# Helices against a bacterial EIIA protein

A histidine, polar among mostly greasy neighbours, marked this site on the ascorbate-specific PTS system EIIA component from Clostridia. Beside it ran a helix rich in leucine.

Target sequence: MDKILNESHIRIKEKAADWEEAVRKAGAVLVEEGSIRPAYVEKMIQSVKELGPYIVIMPGFALAHAAPCEDVVKSDMALITLDTPVEFGSPNDPVSVLLCLGCTDSTSHLDTLSRVAETLLVEERIDMIAKADSVEEVVRIMAGKEMPA

Starting binder: SEEEIEKKREIVRLLNEFFQKLEKRLKKMKEEEGLSEKFIEERRDFILAFLHILLEIHGLIEKSAKEIVSKQSGYARSPELKEELRKFYEELQ

Predicted structure:
């Protein structure tokens, strides 16, 4: 499959009052898929509270995750965009795009994650994703031909 | 066990390929696009942060990298994180 990210794992224009709600909404996608348990979402939030906004790794973009544990049932990822950006307290704020990641000890998602990283390196991609008006548009941006180039 | 060691070696090999691919991409962008130093630095810091996160979620890094990131207010300005990752790659060789 050439898709980096399944359409069912993408939600656009989500509403969140703050970063904690944004992380909960990103994690909820994977909870609904059965890929992570709700306890993993709480661990993600607790990590940010303890360590600061380390998950905001590029302007506008956060990679929501926590340490490996049994609350990750299967490796999976979800993406949400926010209707109104949120502040984590990071020099990379405000955040409009969150990718939520759960990994087991499987290596099956590493190629996909490499392709995601390559896509996000391109100058305008995070902004394009944040402004997307449909899930199909996000899929196209994430799976664009630019990744091989 | 030998099985656990081999699985970890495979993950590390794949992550090394991941890092090399992204560094090559960034070098190409720098050479071809006339992009600002700030842009290139942001992308290099992104690559390192992403790699660090991938190492963390596969259980290959524990507290030390997180503590370095926290002290530096993120990944973007951490010479210590970059040095830690360099040492990690040397151990793989």
């Amino acid at each position: 499959m050439d898709k980096i990210l399944n359409e069912s794992h993408i939600r656009i224009k989500e509403k969140a009052a703050d970063w904690e709600e944004a992380v909960r909404k990103a994690g909820a996608v994977l909870v609904e898929e059965g890929s992570i348990r709700p306890a993993y979402v709480e661990k993600m939030i607790q990590s940010v509270k303890e360590l600061g906004p380390y998950i905001v790794i590029m302007p506008g973009f956060a990679l929501a995750h926590a340490a490996p544990c049994e609350d990750v049932v299967k490796s999976d990822m979800a993406l949400i965009t926010l209707d109104t950006p949120v502040e984590f307290g990071s020099p990379n704020d405000p955040v409009s795009v969150l990718l939520c990641l759960g990994c087991t000890d499987s290596t099956s998602h590493l190629d996909t994650l490499s392709r995601v990283a390559e896509t996000l390196l391109v100058e305008e991609r995070i902004d394009m994703i944040a402004k997307a008006d449909s899930v199909e548009e996000v899929v196209r941006i994430m799976a664009g031909k630019e990744m091989p180039a | 066990s030998e099985e656990e060691i081999e699985k970890k070696r495979e993950i590390v090999r794949l992550l090394n390929e991941f890092f090399q691919k992204l560094e090559k991409r960034l070098k190409k962008m720098k050479e071809e696009e006339g992009l600002s130093e700030k842009f290139i630095e942001e992308r290099r810091d992104f690559i390192l942060a992403f790699l660090h996160i991938l190492l963390e979620i596969h259980g290959l890094i524990e507290k030390s990298a997180k503590e370095i990131v926290s002290k530096q207010s993120g990944y973007a300005r951490s010479p210590e994180l970059k040095e830690e990752l360099r040492k990690f790659y040397e151990e793989l060789q």

Every structure and binding effect described here was computed, and none was measured.

The binder's first helix lay along the target from T107 to L121. Its second crossed the target's I57, M58 and L63 and reached the histidine, H65. Each round made swaps in the template, the best design up to that point.

## Round 1: I47F

If tested, I47F should come out behind the template. The binder's I47, in helix 2, had rested against the target's L121, and the variant could not be placed reliably. The rigid ring may have been too bulky there.

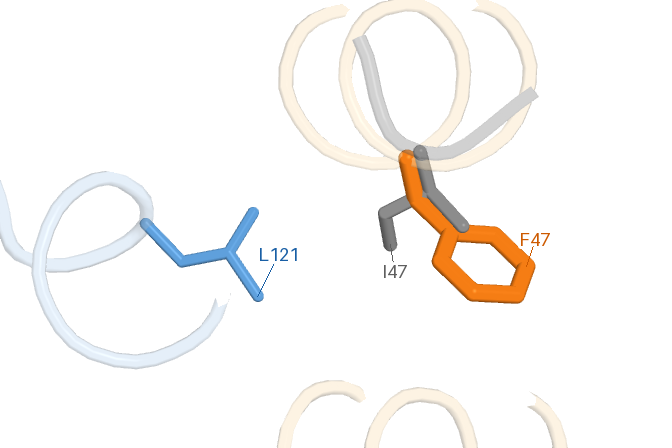
I47F beside the target's L121, with the old side chain gray, the new one orange and target residues blue. Throughout, dashed lines are the polar contacts of just the one model drawn; the description keeps to bonds found in a majority of the models.

## Round 2: L14T, L22I, F50P and I53Q

The bottom line on L14T, L22I, F50P and I53Q was much poorer predicted binding. All four original residues had touched the target, with F50 nestled among its I57, L63, L113 and A117. No dependable complex emerged. Proline disrupts helices and was the obvious suspect, though the swaps were not separated.

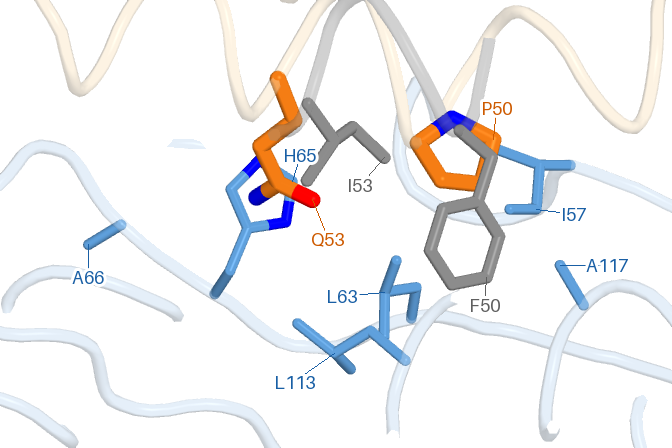
F50P and I53Q, overlaid on the earlier pose, near the target's I57, L63, H65 and L113.

## Round 3: K21W

In silico, K21W lowered affinity sharply. The lysine, in helix 1, had formed a salt bridge with the target's E118. Tryptophan offered bulk without charge, which probably suited that acidic neighbour poorly, and the binder's position became uncertain.

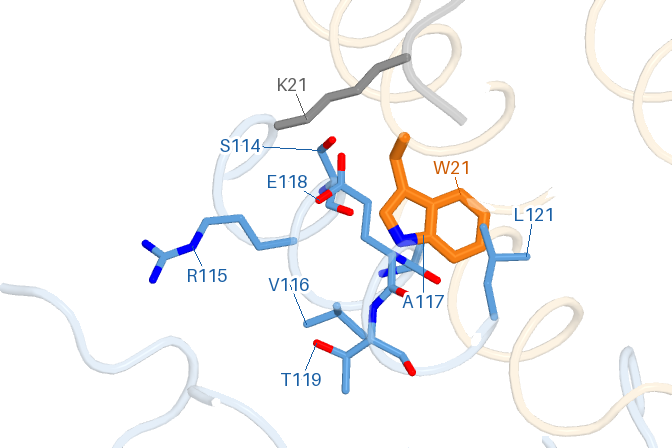
K21W, overlaid on the earlier pose, near the target's S114, A117 and E118.

## Round 4: R43L

What R43L did was greatly reduce predicted binding. From helix 2, the arginine had lain against the target's M58 and L121 and hydrogen-bonded to the L121 backbone. Leucine's side chain cannot donate that bond, a plausible reason why no convincing complex remained.

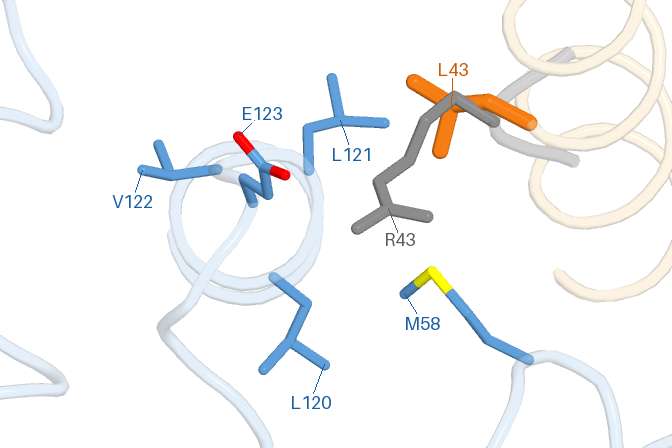
R43L, overlaid on the earlier pose, near the target's M58 and L121.

## Round 5: R77F

R77F was probably a neutral change, by the calculation. Neither side chain at this binder loop position kept in touch with the target, and the starting design remained the template.

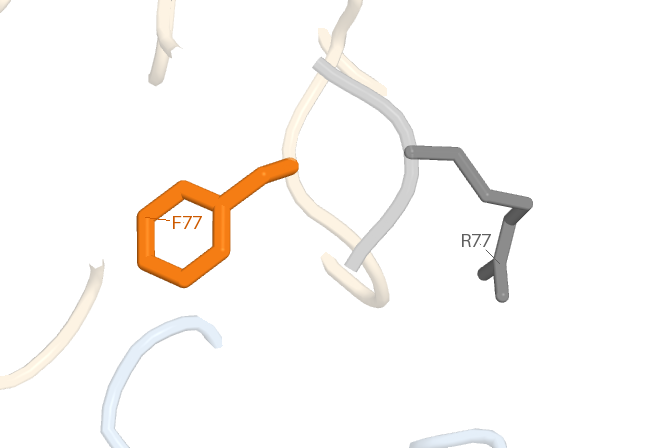
R77F, with the old binder overlaid on the new pose and no target residue near enough to draw.

## Round 6: H58Y

The complex bearing H58Y was predicted to be tighter than the template's. In helix 2, histidine had touched only the target's L110. Tyrosine kept that contact, reached D105 and hydrogen-bonded to the S106 backbone. Its longer, hydroxyl-tipped ring seemed suited to the border between a greasy helix and a polar loop. This variant became the template.

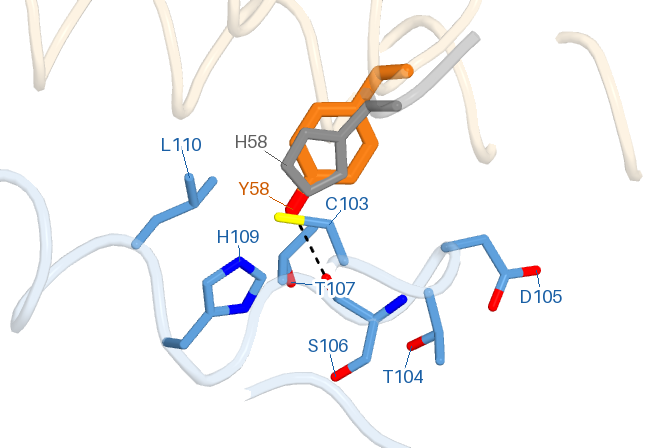
H58Y near the target's D105, S106 and L110.

## Round 7: R25G, F39Y, S73E and A76F

R25G, F39Y, S73E and A76F together should trail the template if tested. Glycine gave up helix 1's contact between R25 and the target's L121, while Y39 only grazed E123, where F39 had packed. In the binder's loop, E73 held no contact and F76 merely brushed the target's I57. The binder's F46 also lost L120, so thinner packing around the target's leucines may have been responsible.

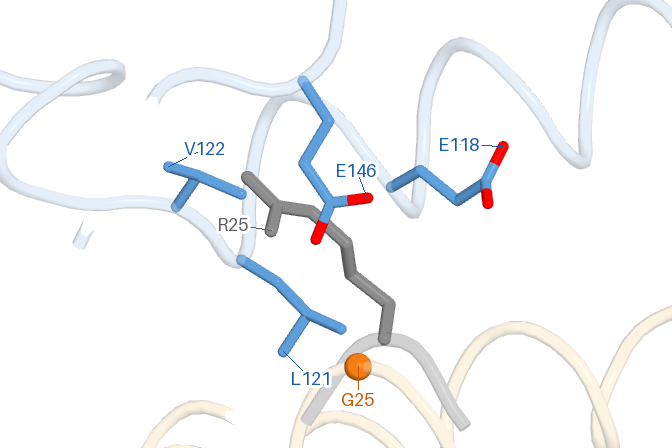
R25G near the target's E118, L121 and V122.

## Round 8: R25A and I57E

For R25A with I57E, the verdict was far poorer predicted binding. Alanine removed most of a side chain that had covered the target's L121. Glutamate put a charge where the binder's I57, in helix 2, had met the target's H65, L101 and C103. Either could explain the lack of a trustworthy pose.

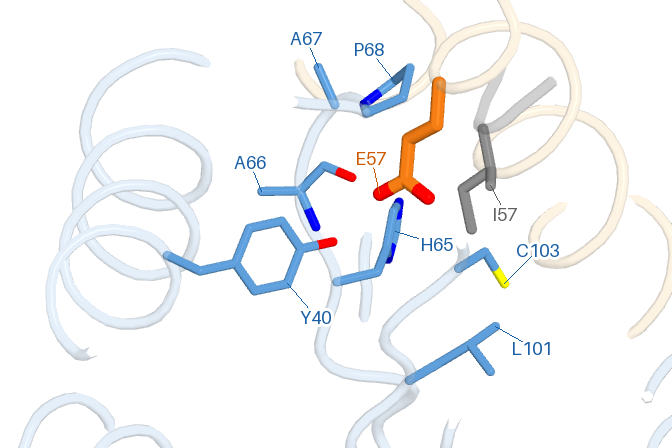
I57E, overlaid on the earlier pose, near the target's H65, L101 and C103.

## Round 9: R43M and Y75K

In silico, R43M with Y75K cut affinity severely. Methionine could not supply R43's hydrogen bond. In this template, the binder's loop residue Y75 had lain against the target's P53, S90 and P91 and bonded to the G89 backbone. Both sets of contacts were put at risk, and the variant found no reliable placement.

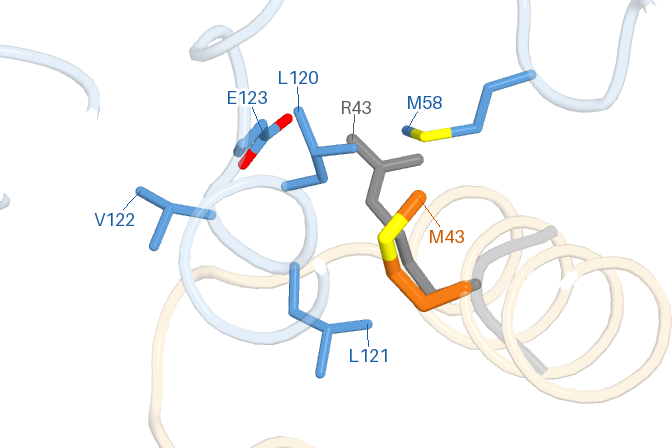
R43M near the target's M58, L120 and L121.

## Round 10: R43M, I57Q, S70W and S73N

The effect of R43M, I57Q, S70W and S73N was to reduce predicted binding. This time M43 did settle against the target's M58 and L121, though without the hydrogen bond. Q57 kept the target's C103 and bonded to the A66 backbone but left H65 and L101. In the loop, W70 held no contact and N73 met the target's P91. The new contacts apparently did not repay the losses.

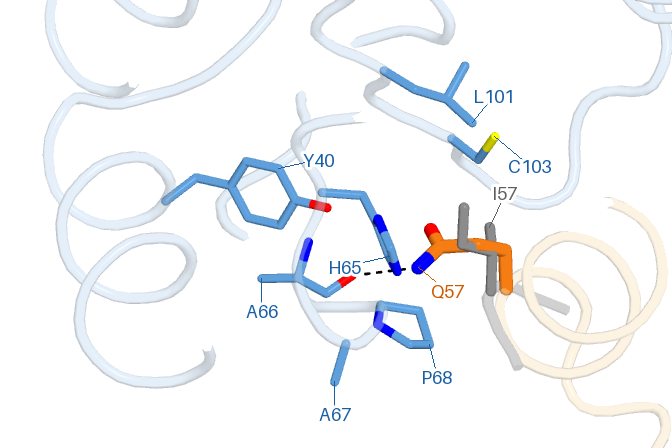
I57Q near the target's H65, A66, L101 and C103.

## Round 11: F46L and Y75Q

F46L with Y75Q probably made a much worse binder, according to the prediction. From helix 2, F46 had spanned the target's I57, M58, F61, A117, L120 and L121, whereas leucine reached only M58. Q75 lost the tyrosine's contacts, and the binder's R25 and M29 slipped off L121. The hydrophobic hollow seemed to need the broad ring, though the loop swap may have contributed.

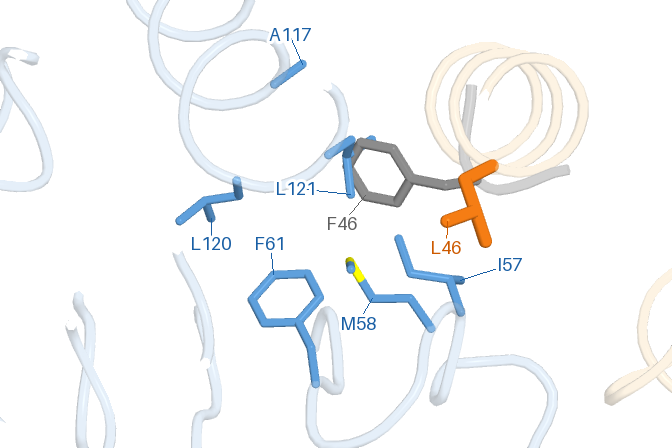
F46L near the target's I57, M58, F61 and L121.

## Round 12: I11L, L14F, A49L and Y75N

The complex bearing I11L, L14F, A49L and Y75N was likely looser in the model. In helix 1, position 11 remained marginal, F14 kept the target's L110 but lost T107, and the binder's L15 left L110. L49 touched the target's I57 as alanine had, while N75 only skimmed P91. Losses in either helix 1 or the loop could have mattered.

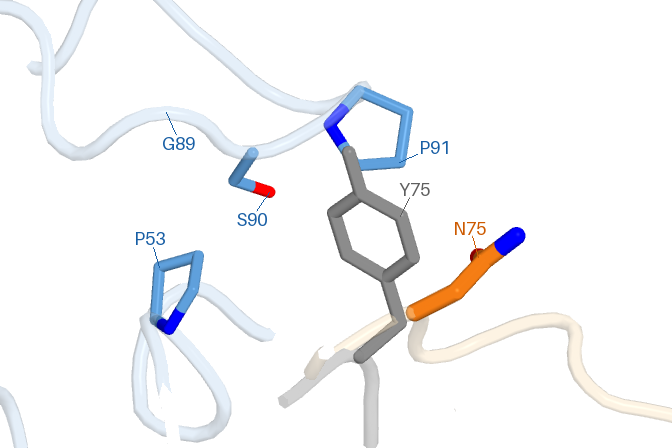
Y75N near the target's P53, G89, S90 and P91.

## Round 13: I57A

If tested, I57A should come out level with the template. Alanine kept the target's C103 but relinquished H65 and L101. Meanwhile the binder's F50 gained L113, Y58 traded D105 for C103, and L15 lost L110. These shifts may have balanced out, suggesting that the position needed little bulk. The swap was not kept in this round.

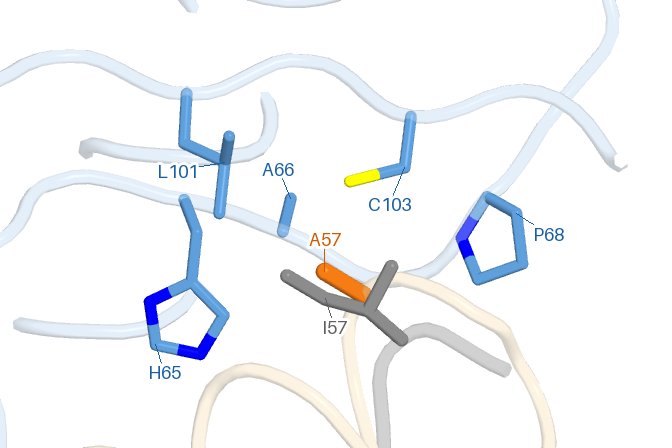
I57A near the target's H65, L101 and C103.

## Round 14: A49R and L55M

The bottom line on A49R with L55M, both in helix 2, was improved predicted binding. Arginine touched the target's I57, as alanine had, and its long stem may have covered it better. Position 55 stayed clear of the target, while the binder's Y58 gained T107. The contacts did not clearly explain the gain. Both swaps entered the template.

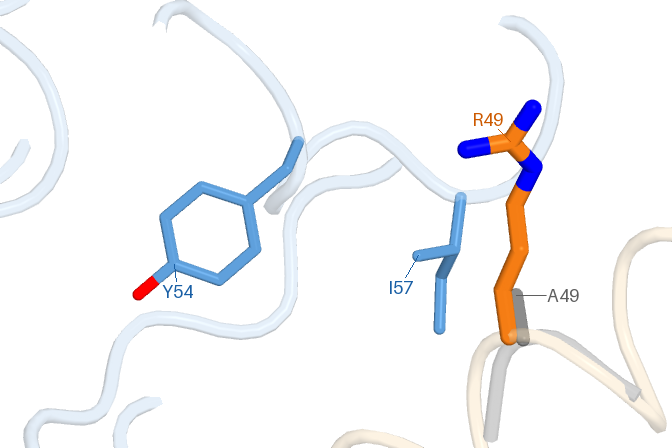
A49R near the target's Y54 and I57.

## Round 15: L22Y, F50W, I53L and E56K

In silico, L22Y, F50W, I53L and E56K lowered affinity steeply, leaving no credible pose. Larger rings replaced L22 and F50, which had both met the target's A117, and may have crowded it. Leucine reshaped a side chain facing the target's L63 and H65, and lysine replaced the glutamate that had hydrogen-bonded to H65. No single swap could be blamed.

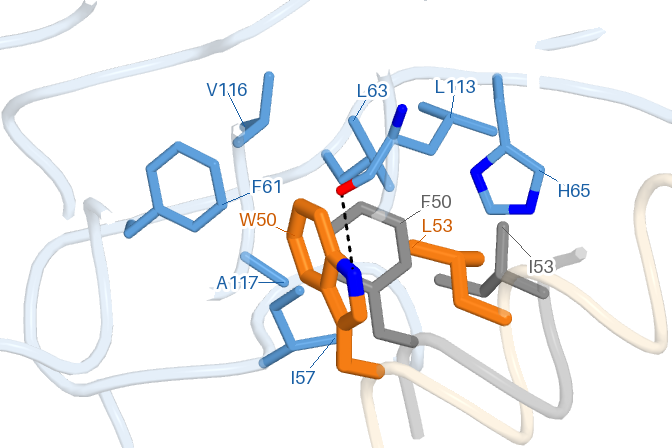
F50W and I53L, overlaid on the earlier pose, near the target's L63, H65, L113 and A117.

## Round 16: K7R, F18M, I57A and E91T

What K7R, F18M, I57A and E91T did was boost predicted binding. In helix 1, R7 lay against the target's D105 without lysine's salt bridge, and flexible M18 kept S114 while exchanging A117 for L110 and L113. A57 retained only C103, and position 91, in helix 3, stayed away from the target.

The binder's F50 and L54 also gained L113, although Y58 lost D105 and its hydrogen bond. Fuller packing around L113 may have outweighed those losses, but no swap could claim the credit alone. All four entered the template.

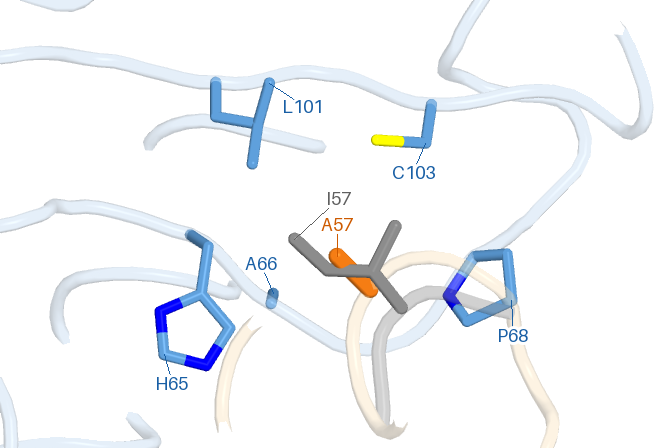
I57A near the target's H65, L101 and C103.

## Round 17: I53L

I53L was probably a neutral change in the prediction. Leucine preserved helix 2's contacts with the target's I57, L63 and H65 and added Y54 and I55, to no evident benefit. Either hydrophobic shape seemed to fit, and the template kept isoleucine.

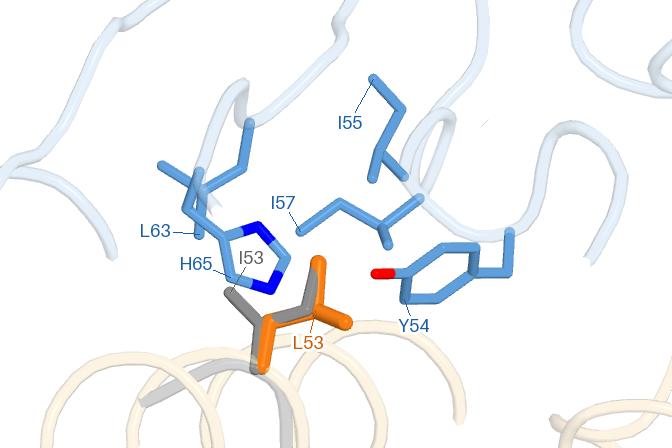
I53L near the target's Y54, I55, I57, L63 and H65.

## What the target asked of a binder

The best design came from round 16 and carried K7R, F18M, A49R, L55M, I57A, H58Y and E91T. It was predicted to bind far better than the start, with a confidently modelled interface.

Final binder: SEEEIERKREIVRLLNEMFQKLEKRLKKMKEEEGLSEKFIEERRDFILRFLHILMEAYGLIEKSAKEIVSKQSGYARSPELKEELRKFYETLQ

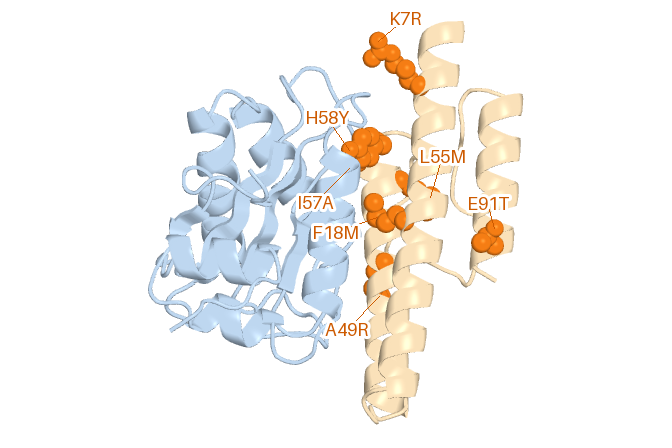
The final complex, with the target pale blue, the binder pale orange and side chains changed from the start as orange spheres.

The predictions favored a hydrophobic centre on helix 2, with phenylalanines at binder positions 46 and 50, isoleucine at 47, and isoleucine or leucine at 53. From helix 1, L14, M18 and L22 lined the target's helix, while the long R25 and M29 covered its L121.

Around that centre, they favored lysine at binder position 21 facing the target's E118, arginine at 43 bonding to the L121 backbone, and tyrosine at 58 beside L110, even though the tyrosine's hydrogen bond did not last. The binder's E56 kept its bond to the target's H65, and alanine sufficed at 57.

They disfavored large rings at binder positions 21 and 47 and loss of the arginine at 43. With less certainty, since these swaps came in groups, they also argued against shortening 25 or 46, proline or tryptophan at 50, polar residues at 57, and replacing Y75, although that tyrosine held no steady contact in the final complex.